# Designing a minibinder against a two-component hybrid sensor and regulator

The target is a two-component hybrid sensor and regulator from *Caballeronia sordidicola*.

Target sequence: MRVLIVDDYKDGAEALAAYLSFKAMECRIALGGRQAIELATAWQPDVIIMDISMPGIDGFEATLALRRDLRAGNTVIIAFTALDEADVLGHLSHPTFDGYCQKGQPPDVLVALIWFFVRAG

Starting binder sequence: MDDDRLEDALLFVLPILQKAKEEGADEELLEKVAKLAKDVYEEFRKRFPDDDIAEYLYAQYREFFNP

A model of the two together, with the target as the first chain:
């Protein structure tokens, strides 16, 4: 299973990628929204773990762009952010995330969400 | 790194470290994540020396910080 981790905090994204690789997932990292769009199109991940609060192209903008992309529009996107769920869902004028996981929870919560969306296919 | 990013980094990294240790991750993963957690914690303590959350987190993860 291919997981694209999108977060401008490189060291944190690498820690998550190492943990998910320990859980037998193949991971790549995008350090911002523009790189996320490029890698999602080229690499075709099964799931994108999308941080919201990024400089430049943020997670809302990146998700909107991906949803408009012919190849990447149906990719599972899980918001992974410190923002409250209400703040993320309150941004509902555009196509939104398939799932939501708040930073600070045990990472097995995120692993369960990944398997839920991919396995349900 | 601004103040919001420091708190996010702690909330991001520390649960990963805890769960990886509980699941028996290899020493290379544990050392990498522990160093990240220590660097972020030390910066947080400089900026917020009286914050009880930082003290609680340090007590929970002190063996990873190589005190």
């Amino acid at each position: 299973m291919r997981v694209l981790i999108v977060d401008d905090y490189k060291d944190g994204a690498e820690a998550l990628a190492a943990y998910l690789s320990f859980k037998a997932m193949e991971c790549r990292i995008a350090l911002g929204g523009r790189q996320a769009i490029e890698l999602a199109t080229a690499w075709q991940p099964d799931v994108i773990i999308m941080d919201i609060s990024m400089p430049g192209i943020d997670g809302f903008e990146a998700t909107l762009a991906l949803r408009r992309d012919l190849r990447a529009g149906n990719t599972v996107i899980i918001a992974f952010t410190a923002l409250d769920e209400a703040d993320v869902l309150g941004h509902l004028s555009h196509p939104t995330f398939d799932g939501y996981c708040q930073k600070g929870q045990p990472p097995d919560v995120l692993v369960a969400l990944i398997w839920f969306f991919v396995r349900a296919g | 790194m601004d103040d919001d990013r420091l708190e996010d980094a702690l909330l991001f990294v520390l649960p990963i470290l805890q769960k990886a240790k509980e699941e028996g991750a290899d020493e290379e993963l544990l050392e990498k994540v522990a160093k990240l957690a220590k660097d972020v914690y030390e910066e947080f303590r400089k900026r917020f020396p009286d914050d009880d959350i930082a003290e609680y987190l340090y007590a929970q993860y002190r063996e990873f910080f190589n005190p």

Nothing here is measured: every structure and outcome is a computed prediction.

## E27K

Q: Binder E27, in helix 2, has no steady contact with the target. What does reversing its charge do?

A: The change is predicted to be neutral, and the starting design remains the running best. K27 finds no partner either, which probably explains the indifference. Elsewhere, binder R5 loses its salt bridge to target D7.

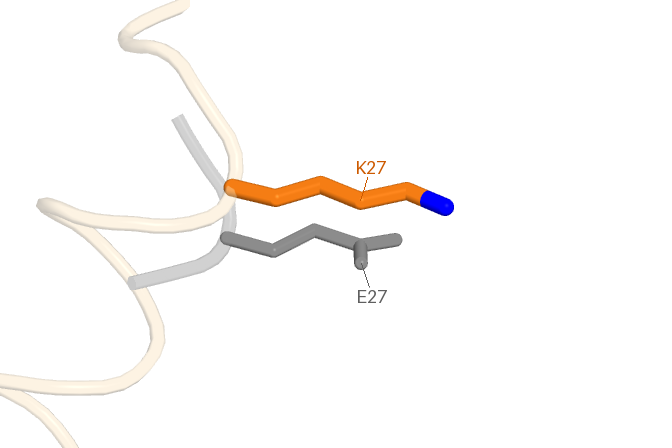
E27K, with the old side chain gray and the new one orange; target residues, blue in the close-ups, are too distant to appear here. Each close-up shows one of several predicted models, with close polar atoms joined by dashes; the description keeps to bonds found in a majority of the models.

## K19Q/A20L

Q: In helix 1, binder K19 lies against target Y19, P107 and D108, forming a salt bridge with the last, while binder A20 grazes target Y19. How do glutamine and leucine compare?

A: Predicted binding is stronger, and this design becomes the running best. Q19 keeps the same neighbors without the salt bridge, and L20 rests on target Y19 and F22. Binder D8 also meets target A82, while binder L29 leaves target A18. Covering aromatic rings with leucine plausibly helps, though the changes are not separated here.

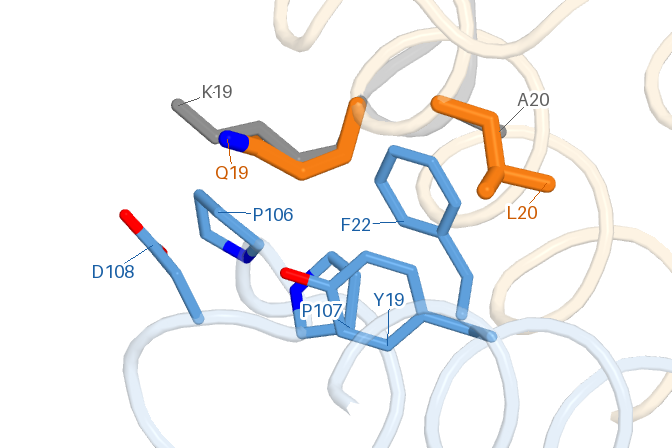
K19Q/A20L beside target Y19, F22, P107 and D108.

## F12Y

Q: Binder F12, in helix 1, sits against target G12, L16, F80 and K103. Does adding a hydroxyl matter?

A: Predicted binding is about the same, so F12 stays. Tyrosine hydrogen-bonds to target D7 and still touches G12 and K103, but no longer L16 or F80. The polar gain may offset the nonpolar loss.

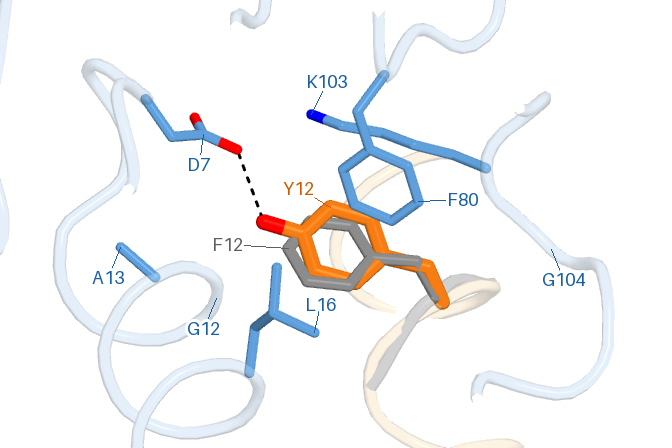
F12Y among target D7, G12, L16, F80 and K103.

## V33S

Q: Binder V33, in helix 2, only brushes target A15 and A18. What happens with a small, polar serine?

A: The change is predicted to be strongly deleterious and is dropped. No reliable pose emerges, and valine's faint contacts do not explain so large an effect. It may instead support the packing of the binder's own helices.

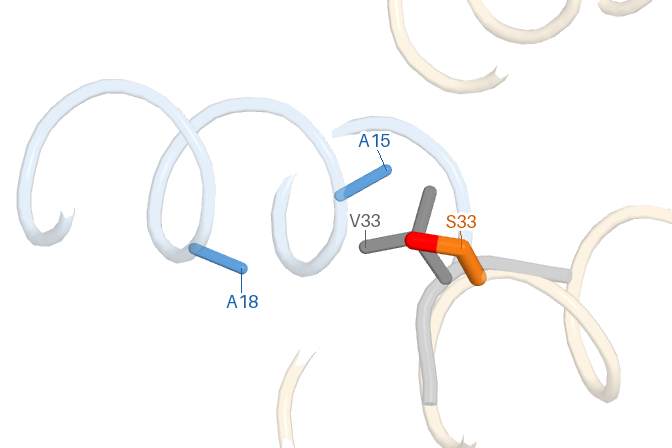
V33S near target A15 and A18.

## E23A/A25Y

Q: Binder E23, in helix 1, hydrogen-bonds to target Y19 and forms a salt bridge with target K23. Both it and the binder's loop residue A25 touch target F22. What if the first shrinks and the second grows?

A: The pair is predicted to destabilize the complex, so the running best stands. The binder cannot be placed with confidence. Removing glutamate's polar bonds or crowding the loop with tyrosine could each be responsible.

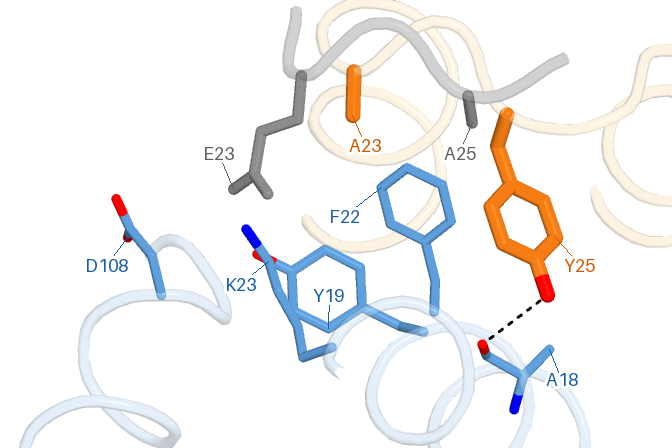
E23A/A25Y with target Y19, F22 and K23.

## D8L/V40Y

Q: Binder D8, in helix 1, touches target A82, and binder V40, in helix 2, touches target Y9. What comes of enlarging both?

A: The predicted effect is neutral, and neither change is kept. L8 stays on target A82, while Y40 lies against target D11 and hydrogen-bonds to the backbone of target G12. Binder R5 loses its salt bridge to target D7, perhaps canceling any gain.

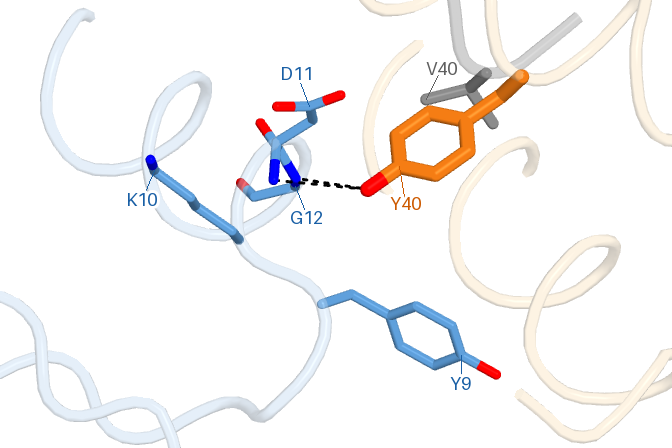
V40Y beside target Y9, D11 and G12.

## F12D/V13I

Q: Binder F12 contacts target G12, L16, F80 and K103, and its helix neighbor V13 contacts target A15. How does an acid followed by a larger branched residue fare?

A: Together they are predicted to be beneficial, giving a new running best. I13 spans target D11, G12 and A15, whereas D12 keeps only target K103 and sits near the like charge of target D7. Binder V40 gains target D11, and binder D8 leaves target A82. Isoleucine's broader packing or an acid beside lysine may help, but neither change can be credited alone.

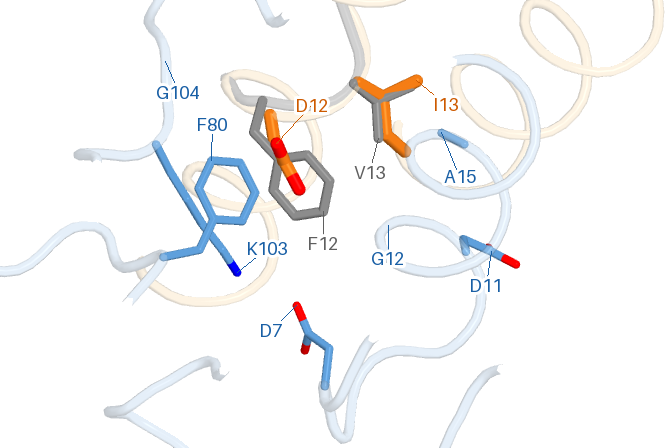
F12D/V13I among target D7, D11, G12, A15 and K103.

## V40T

Q: Binder V40 now rests on target Y9 and D11. What does threonine, similar in shape but polar, do here?

A: Predicted binding hardly moves, and valine stays. T40 touches and hydrogen-bonds to target Y9 but gives up D11, apparently an even trade. Binder D8 also regains target A82.

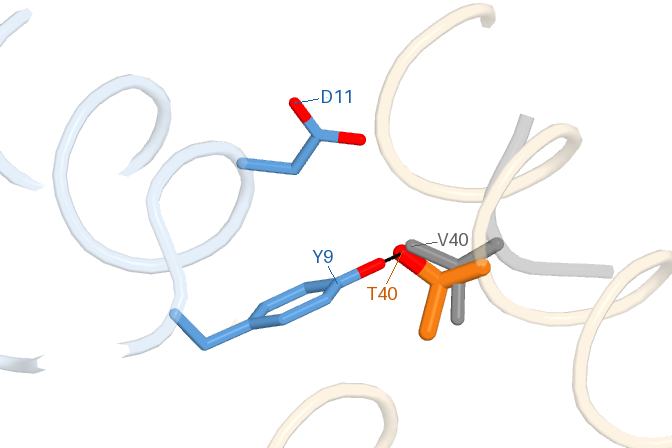
V40T next to target Y9 and D11.

## Q19Y/G24L

Q: Binder Q19 lies against target Y19 and P107, and G24, in the binder's loop, skims target F22. What follows from bulkier side chains at both?

A: Predicted binding is far weaker, and both changes are discarded. With no trustworthy pose, there are no new contacts to read. The loop may need backbone angles that glycine adopts easily, or the tyrosine may not fit.

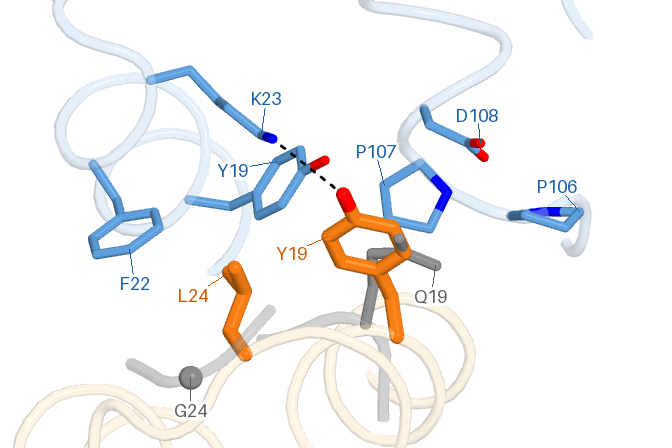
Q19Y/G24L with target Y19, F22, K23 and P107.

## P15L

Q: Binder P15 sits within helix 1, against target G104. What is the effect of leucine?

A: It is predicted to stabilize the complex and joins the running best. L15 reaches target Q105 as well as G104, and binder D12 gains a hydrogen bond to the backbone of target G104. Leucine's reach probably helps, and restoring the backbone NH that proline lacks may regularize the helix.

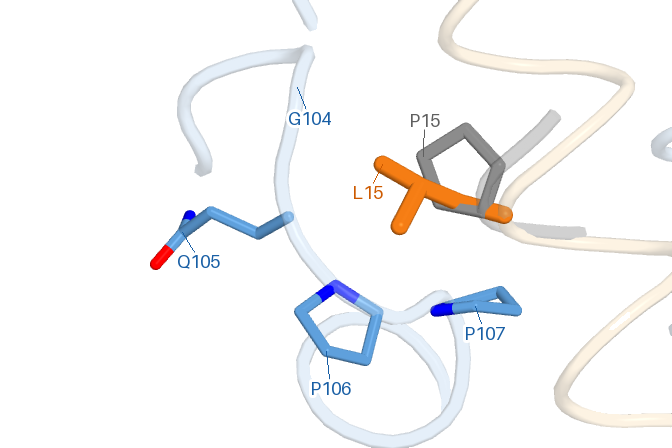
P15L beside target G104, Q105, P106 and P107.

## I16V/E63Y

Q: Binder I16, in helix 1, nestles among target A15, L16, Y19 and P107, while binder E63, in helix 3, has no lasting target contact. How does changing both play out?

A: The pair is predicted to be neutral and is not carried forward. V16 loses target L16 but holds the rest, which seems to suffice. Y63 makes no steady contact with the target.

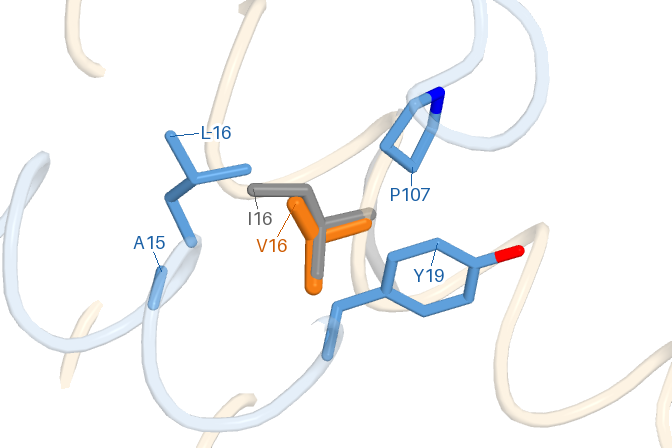
I16V among target A15, L16, Y19 and P107.

## I16V

Q: Binder I16 still touches target A15, L16, Y19 and P107. What does valine do on its own?

A: Predicted binding is again essentially unchanged, so I16 remains. This time V16 touches only target A15 and P107. The position appears to tolerate a slightly smaller hydrophobic residue, and E63Y is unlikely to be masking a cost in the previous design.

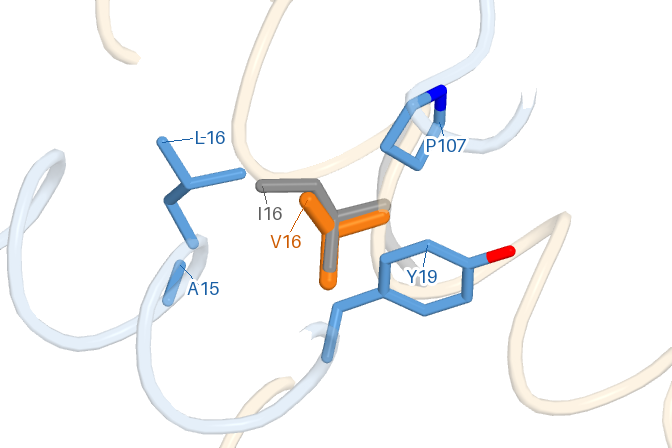
I16V with target A15, L16, Y19 and P107.

## L6F

Q: Binder L6, early in helix 1, leans on target Y9. Does an aromatic ring make a difference?

A: The prediction is neutral, and leucine is retained. F6 meets the same tyrosine and nothing new, suggesting that either nonpolar side chain covers it adequately.

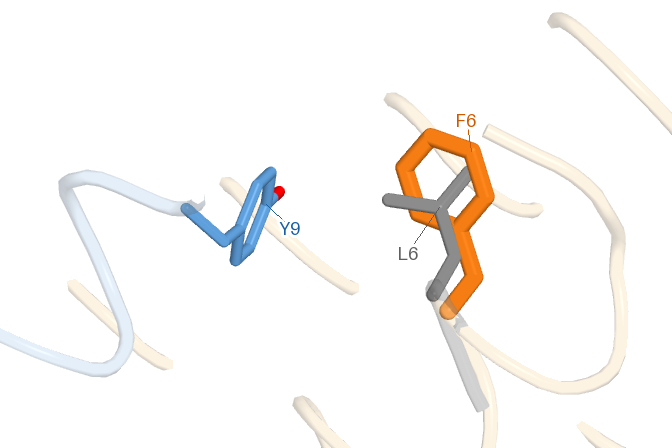
L6F beside target Y9.

## L20V

Q: Binder L20 lies across target Y19 and F22. How does the shorter valine compare?

A: Predicted binding is weaker, so L20 stays. V20 touches target Y19 but loses F22, while binder L29 and K32 pick up target A18. Leucine's reach to F22 likely matters, and valine's lower helix propensity may add to the cost.

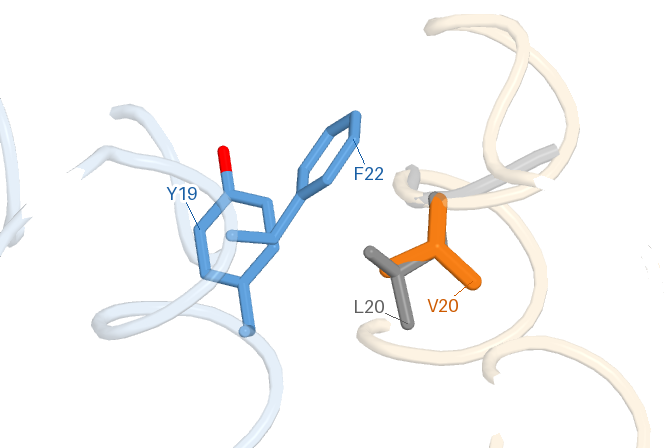
L20V with target Y19 and F22.

## L11V/V40K

Q: Binder L11, in helix 1, just reaches target G104, and binder V40 contacts target Y9 and D11. What if the first is trimmed and the second made positive?

A: This design is predicted to bind about as well as the running best, which stands. K40 forms a salt bridge with target D11 but leaves Y9, and V11 has no steady target partner. Binder R5 loses its salt bridge to target D51 and meets target Y9, which binder L6 releases. These shifts may balance out.

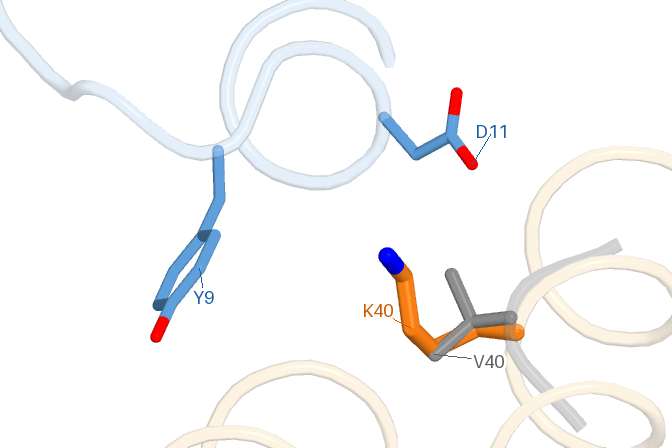
V40K near target Y9 and D11.

## M1S

Q: Binder M1, at the loop-like start of the chain, rests on target Y9. What does serine do there?

A: The change is predicted to be beneficial and is kept. S1 has no steady target contact, so the contacts do not explain the gain.

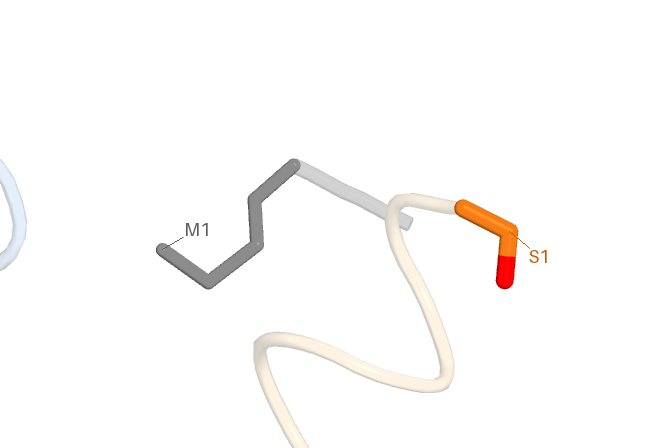
M1S, with the old binder laid onto the new pose and no target residue near enough to draw.

## The resulting design

The overall best design carries M1S/F12D/V13I/P15L/K19Q/A20L. Its predicted binding is far stronger than that of the starting design, and its interface is modelled with confidence.

Final binder sequence: SDDDRLEDALLDILLILQQLKEEGADEELLEKVAKLAKDVYEEFRKRFPDDDIAEYLYAQYREFFNP

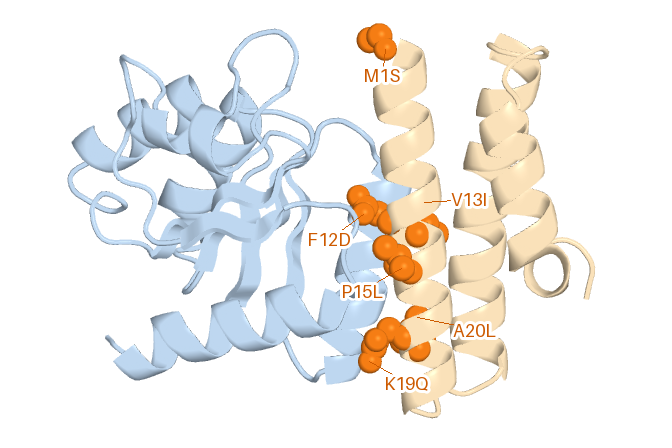
The whole final complex, with the target pale blue, the binder pale orange and side chains that differ from the start as orange spheres.

## What this target wants from a binder

The predictions favor an interface carried mainly by binder helix 1, with aliphatic side chains along its middle. Binder I13 covers target D11, G12 and A15, binder L15 covers target G104 and Q105, and position 16 accepts isoleucine or valine against target A15 and P107. Position 20 favors leucine, long enough to span target Y19 and F22.

Polar residues complete this face. Binder R5 pairs with target D8 and D51, and binder E23 bonds to target Y19 and K23, although neither is tested alone. Binder position 12 need not be aromatic: alongside I13 and L15, aspartate bonds to the backbone of target G104. Glutamine serves at binder position 19 alongside L20, and serine is favored over methionine at position 1. Binder positions 6, 27, 40 and 63 tolerate the changes tried, and the designs with new polar bonds at 40 show no net predicted gain.

The predictions argue against shortening binder L20 to valine, and against serine at binder position 33, however little that site touches the target. They also disfavor E23A/A25Y and Q19Y/G24L, which both put bulk into the binder's loop near target F22. Keeping binder E23, with small residues at 24 and 25, is the cautious reading.